# Substitutions in a minibinder against an archease domain-containing protein

The starting design is a helical minibinder of 76 residues, directed at an archease domain-containing protein from Streptosporangiales. All structures and outcomes described here are computed, and none is measured.

Target sequence: MVSSGYRAIPRAAGLVVEAWGDSREECLAEAVRAVVDSFAEIGDAVPDGSVEFALAVRDDDALLLTVLDEVIDQIQVEERVPVDVSIDEGTGIAMGEFEIRLATVPLEAVREVGALPEAVQPAGSWFRRESGVWRAHALIEV

Starting design: QRIKLTEEERRERMERTVESDPEARAFNDSLVAALARGESAEAIIARARAQPPSESSSSRSRGLRYFRYLLKRAAQ

The binder lies on a largely acidic face of the target. From binder helix 4, R62 forms a salt bridge with target E141, R65 with target D69 and D73, R68 with target D73 and E78, and K72 with target E78. Helix 1 pairs R10 with target E79 and R13 with target E118, while R49 of helix 3 meets target E70. The binder's N-terminal loop rests near target E108 and E112.

Each step is compared with the parent sequence, meaning the best design up to that point.

## Step 1: K4N+R60A

With K4N+R60A, predicted binding is stronger. Binder K4, in the N-terminal loop, trades its salt bridge with target E108 for a glancing contact, and neighboring I3 gains packing against target F39, L107 and L116. Position 60, in helix 4, has no stable contact before or after. The new hydrophobic packing may outweigh the lost charge pair, though neither substitution is tested alone. Both enter the parent sequence.

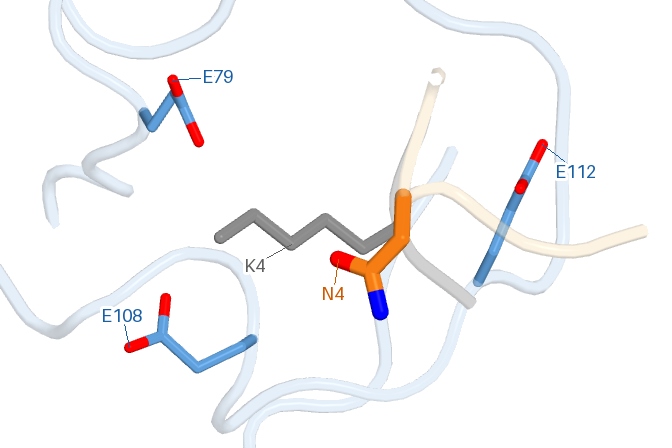
K4N is shown near target E79, E108 and E112, with the old side chain gray, the new one orange and target residues blue. Only one of the repeated predictions is pictured each time, with dashes for its possible hydrogen bonds; a bond that most other predictions lack is treated as absent in the text.

## Step 2: I3Q+S58L

The I3Q+S58L variant is inferior by the score and is discarded. Binder I3 lies against target F39, L107, E112 and L116, with a backbone hydrogen bond to E112, whereas polar Q3 holds none of these contacts. In helix 4, both S58 and L58 touch target P122, so the loss at position 3 is the likelier cause.

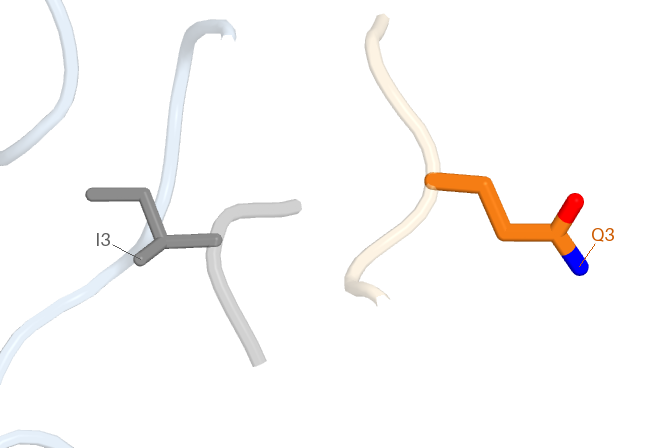
I3Q is shown with the old binder laid onto the new pose and no target residue close enough to draw.

## Step 3: R68Q

R68Q is predicted to weaken binding greatly and is not kept. From helix 4, binder R68 forms salt bridges with target E70, D73 and E78, while neutral Q68 only grazes D73. The pose moves, and binder I3, R10 and R13 also lose contacts. A positive charge within this acidic cluster appears to steady the wider interface.

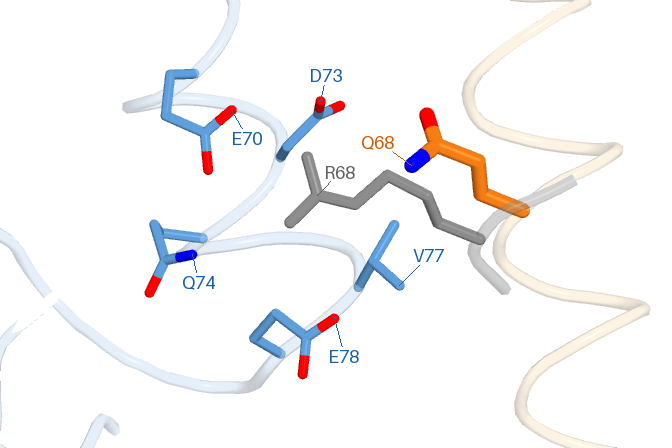
R68Q is shown with target E70, D73, Q74, V77 and E78.

## Step 4: R73K

R73K leaves predicted binding essentially unchanged, and the parent sequence stands. Neither side chain at this helix 4 position engages the target consistently, and the positive charge is preserved.

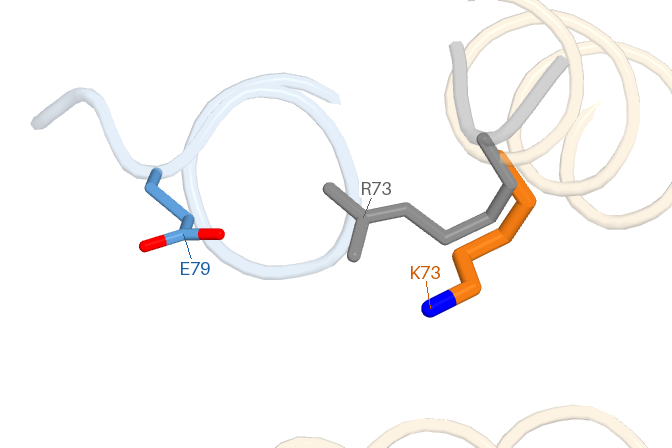
R73K is shown beside target E79.

## Step 5: R62M+R65K

The modelled interface deteriorates sharply with R62M+R65K, which is rejected. The variant cannot be placed reliably on the target. In the parent's helix 4, R62 pairs with target E141, while R65 bridges target D69 and D73, lies against I72 and V77, and hydrogen-bonds to the E118 backbone. Methionine lacks the charge and lysine lacks arginine's broad hydrogen-bonding group, so either substitution could be responsible.

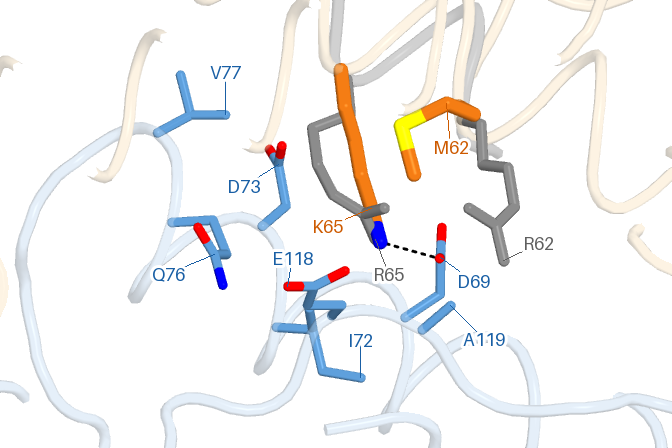
R62M and R65K are shown with target D69, I72, D73, Q76, V77, E118 and A119.

## Step 6: R10L+S54I

R10L+S54I is computed to be unfavorable and is set aside. In helix 1, leucine loses the salt bridge from binder R10 to target E79 and the hydrogen bond to the target Q76 backbone. In the loop before helix 4, I54 packs against target L65, D69 and V120, where S54 only brushes P122. The binder shifts and I3 loses packing, so the losses near the N-terminus plausibly outweigh the gain.

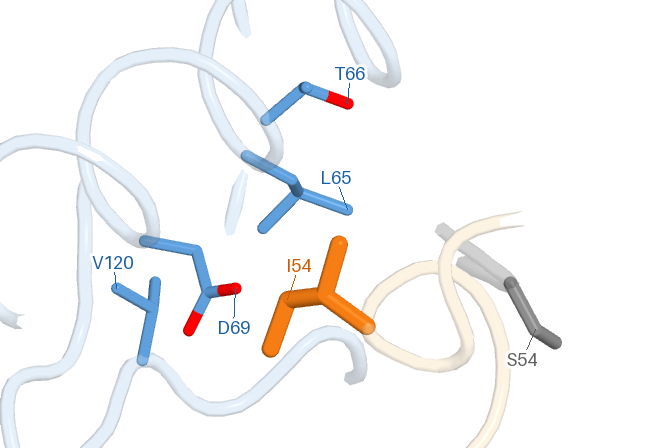
S54I is shown with target L65, T66, D69 and V120, with the old binder laid onto the new pose.

## Step 7: E7R

E7R is predicted to strengthen binding and joins the parent sequence. Binder E7, in helix 1, has no persistent contact, whereas R7 forms a salt bridge with target E79. The charge reversal probably suits this acidic surface. The pose also adjusts: binder I3 gives up packing, and N4 gains hydrogen bonds to the backbone of target V110 and E112.

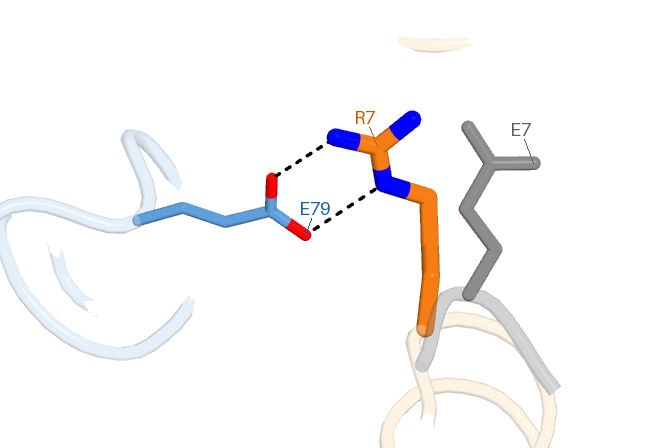
E7R is shown beside target E79, with the old binder laid onto the new pose.

## Step 8: R2T+T17E

Predicted binding is weaker with R2T+T17E, and neither is retained. In helix 1, binder T17 hydrogen-bonds to target E118, whereas E17 brings a like charge close to it, which is probably repulsive. The N-terminal R2 has only marginal contacts to lose. The pose changes, and binder N4 exchanges its backbone partners for target G114 and L116.

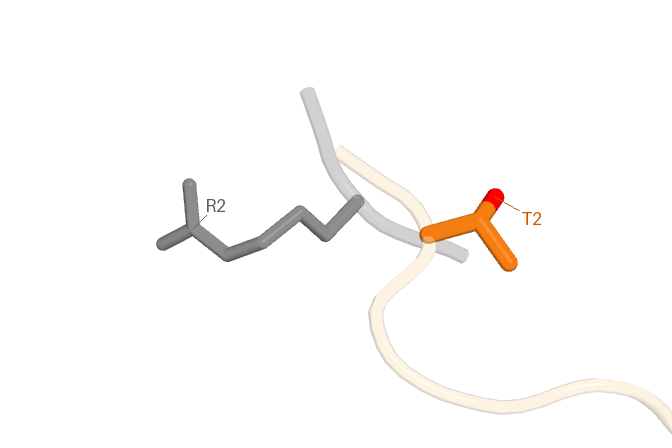
R2T is shown with the old binder laid onto the new pose and no target residue within drawing range.

## Step 9: A41P+P53L

A41P+P53L is superior by the score, and both are carried forward. In the loop before helix 4, binder P53 touches only target L65, while L53 extends across target L65, T66 and D69. Position 41, in helix 3, stays out of contact. The broader packing is the apparent explanation, although a contribution from P41 cannot be excluded.

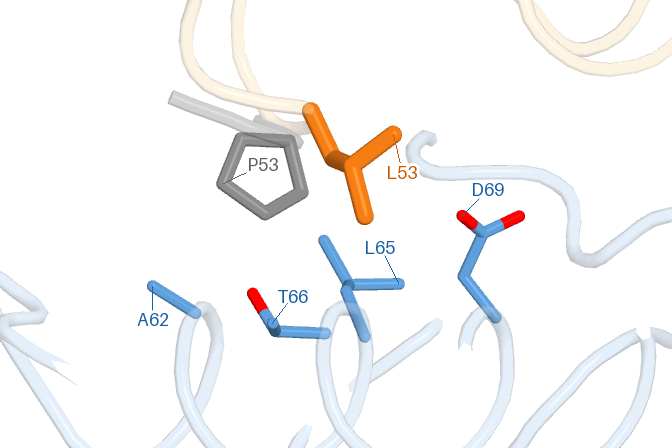
P53L is shown with target A62, L65, T66 and D69.

## Step 10: T17R

T17R is computed to be strongly unfavorable and is dropped. Binder T17 packs and hydrogen-bonds against target E118, but the arginine variant has no dependable pose. A complementary charge is evidently not enough here, and the position may need a small polar side chain.

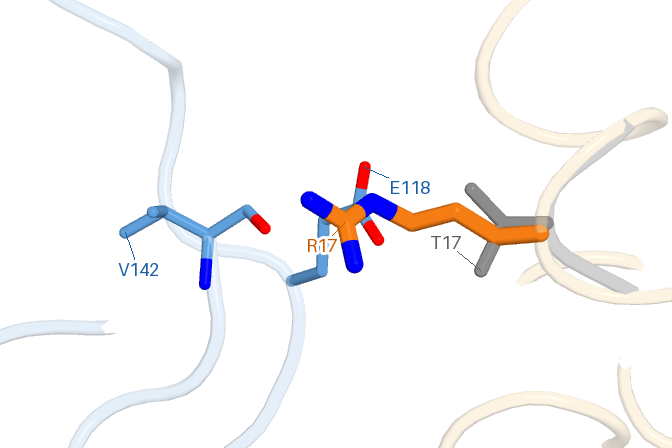
T17R is shown near target E118 and V142, with the variant laid onto the earlier design's pose.

## Step 11: N4K+T17I

N4K+T17I makes predicted binding much weaker, and the parent sequence is kept. No reliable pose emerges. Lysine replaces the binder asparagine that bonds to the backbone of target V110 and E112, and isoleucine removes the hydroxyl facing target E118. The starting design accommodates K4, which casts more suspicion on T17I without isolating it.

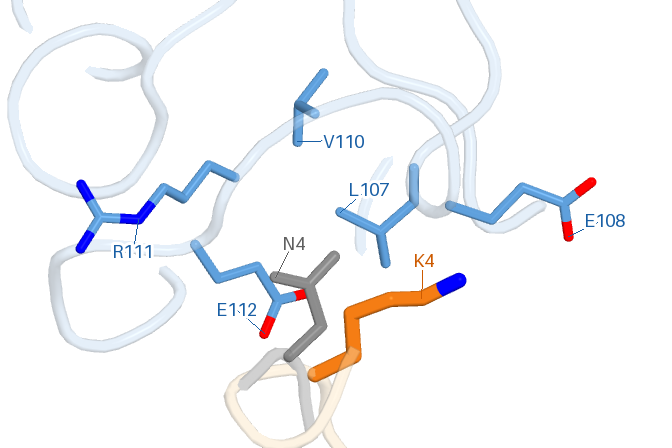
N4K is shown with target L107, E108, V110, R111 and E112.

## Step 12: N4R+E55S

The modelled interface deteriorates with N4R+E55S, so the pair is not adopted. Binder R4 keeps the hydrogen bond to the target V110 backbone but loses N4's hold on target E112. In the loop before helix 4, S55 cannot reproduce the salt bridge from E55 to target R58. Either loss could matter.

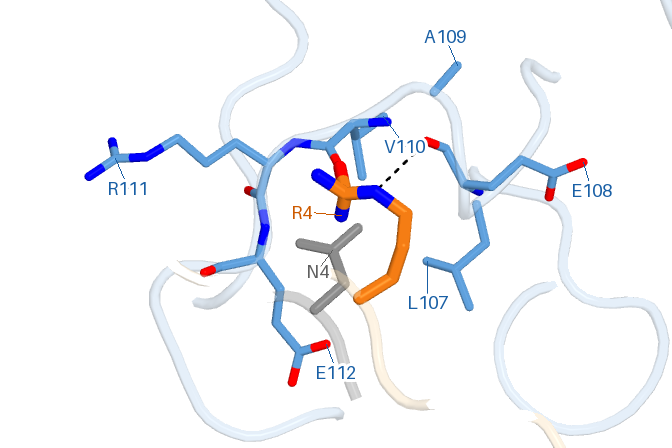
N4R is shown with target L107, E108, A109, V110, R111 and E112.

## Step 13: S61V

By the score, S61V is far inferior, and it is rejected. Both serine and valine at this helix 4 position make only slight contact with target D69, and binder R65 loses packing against target D73. These changes do not explain so large an effect. One possibility is that a branched, nonpolar side chain fits poorly beside the carboxylate.

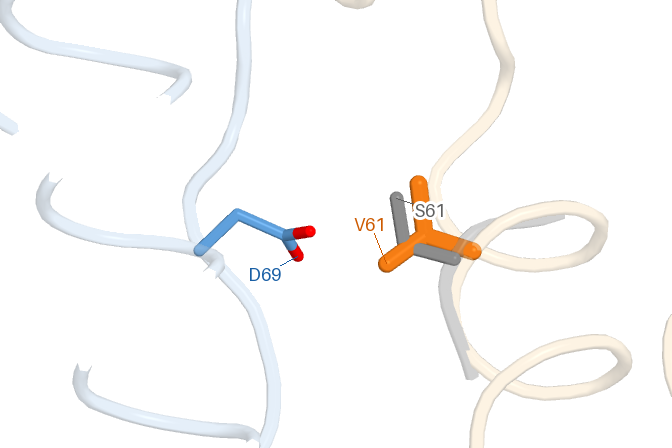
S61V is shown beside target D69.

## Step 14: R10I+R68I

R10I+R68I is predicted to weaken binding severely and is discarded. The model finds no convincing placement. In the parent, binder R10 pairs with target E79 and E112 and lies against L107 and L116, while binder R68 pairs with target D73 and E78. Isoleucine offers no charge at either site, consistent with steps 3 and 6, though the separate effects are unresolved.

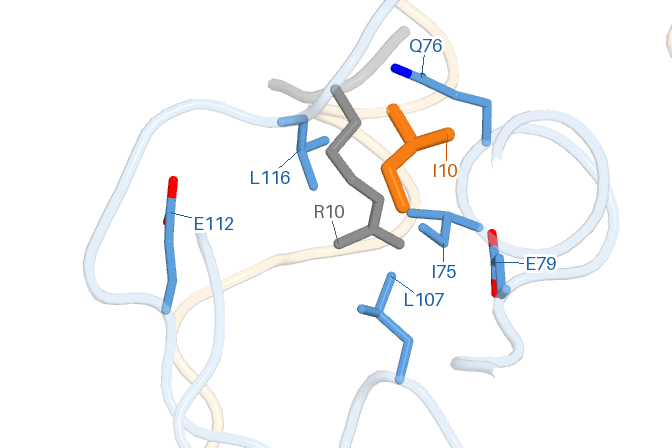
R10I is shown with target I75, Q76, E79, L107, E112 and L116.

## Step 15: R2K+M14Q

For R2K+M14Q, predicted binding is weaker, and the parent sequence remains. Binder K2 loses the faint contacts of R2. In helix 1, Q14 hydrogen-bonds to target Q76 in place of M14's packing, while binder R10 loses its contacts with target E79 and L116. Methionine may support this region better than the added hydrogen bond does.

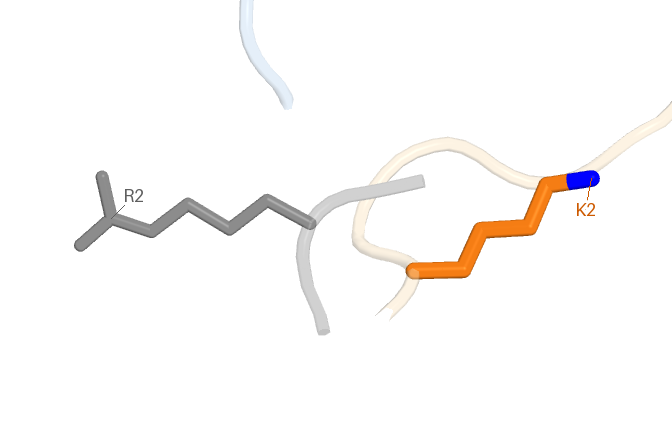
R2K is shown with the old binder laid onto the new pose and no target residue near enough to appear.

## Step 16: R73H

R73H is computed to be about neutral and is not carried forward. In the current parent, binder R73 forms a salt bridge with target E79, and H73 instead hydrogen-bonds to the target V77 backbone. The bridge from binder E55 to target R58 also disappears. As in step 4, position 73 appears tolerant.

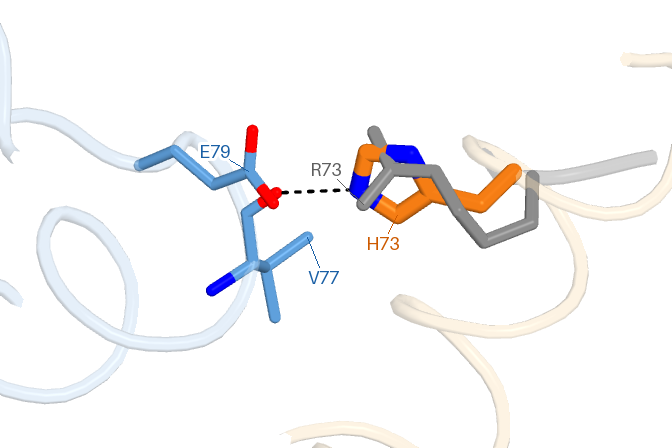
R73H is shown with target V77 and E79.

## Step 17: R13Y+P52E

R13Y+P52E is computed to be unfavorable and is left out. In helix 1, Y13 packs and hydrogen-bonds against target Q76, where R13 only skims target E118. In the loop, E52 replaces a proline that is scarcely engaged and puts negative charge near target D69. The binder moves and N4 loses its backbone hydrogen bonds. Repulsion and this rearrangement may outweigh the tyrosine contacts.

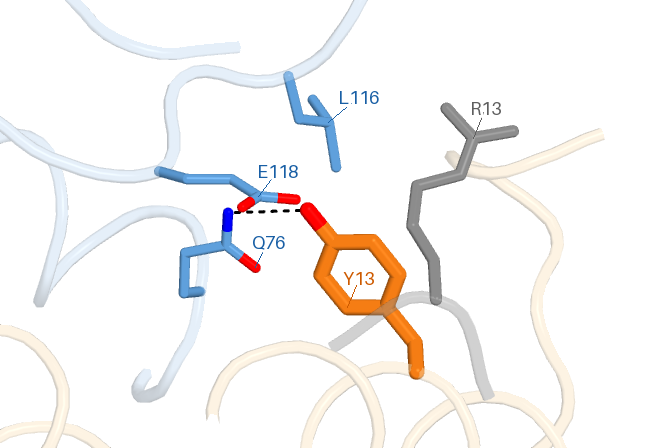
R13Y is shown with target Q76, L116 and E118.

## Step 18: P52V+L53F

With P52V+L53F, the score is effectively level, and the parent sequence is retained. Binder V52 has no lasting contact, while F53 keeps leucine's partners and also reaches target V120 and P122. The pose shifts, however, and binder N4 releases target V110 and E112, which may cancel the gain.

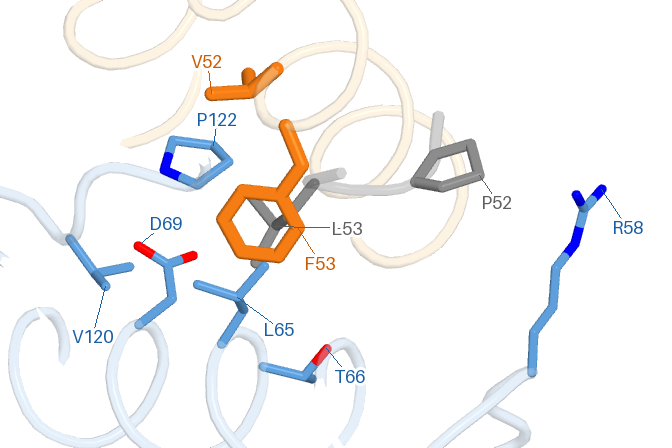
P52V and L53F are shown with target R58, L65, T66, D69, V120 and P122.

## Step 19: E55M

E55M is predicted to weaken binding substantially and is not kept. Methionine removes the salt bridge from this binder loop to target R58, and binder N4, R7 and T17 lose polar contacts elsewhere. Because the same bridge vanishes without penalty in step 16, its loss alone probably does not explain the result.

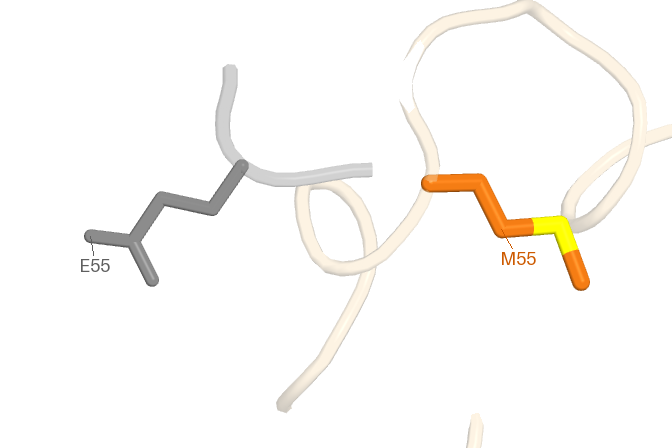
E55M is shown with the old binder laid onto the new pose and no target residue close enough to draw.

## The best design

The best design comes from step 9 and carries K4N+E7R+A41P+P53L+R60A. Its predicted binding is far stronger than that of the starting design, and its interface is modelled with confidence.

Final design: QRINLTREERRERMERTVESDPEARAFNDSLVAALARGESPEAIIARARAQPLSESSSSASRGLRYFRYLLKRAAQ

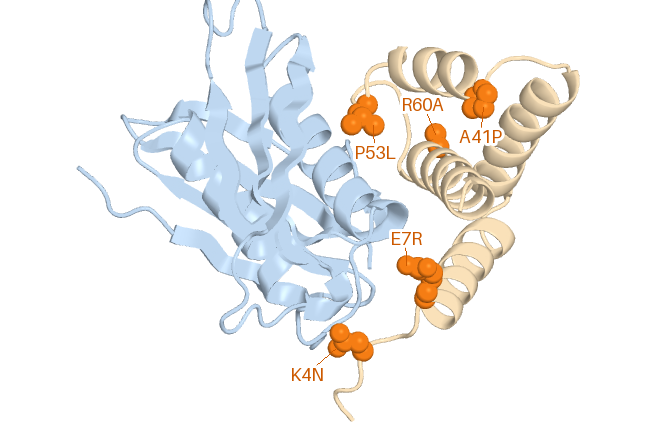
The whole final complex is shown with the target pale blue, the binder pale orange and side chains that differ from the start as orange spheres.

## What this target wants from a binder

The predictions favor arginines placed against the target's acidic residues. Binder R68 at target D73 and E78, and R7 at target E79, are each supported by a single substitution. Binder R10, R62 and R65 also appear important, although they are changed only in pairs. Binder R49 and K72 add untested salt bridges, while position 73 tolerates lysine or histidine.

Elsewhere, the favored chemistry is more local. It includes leucine or phenylalanine at binder position 53 against target L65, T66 and D69, and methionine at 14 against target Q76. The predictions also favor asparagine at 4 along the target V110 and E112 backbone, threonine at 17 beside target E118, serine at 61 near target D69, and glutamate at 55 facing target R58.

The changes to avoid, by these predictions, are neutralizing the central arginines, placing glutamate beside target E118 or D69, and introducing arginine at binder position 17, valine at 61 or methionine at 55. An added contact does not guarantee stronger predicted binding, particularly when the pose shifts and existing contacts are lost.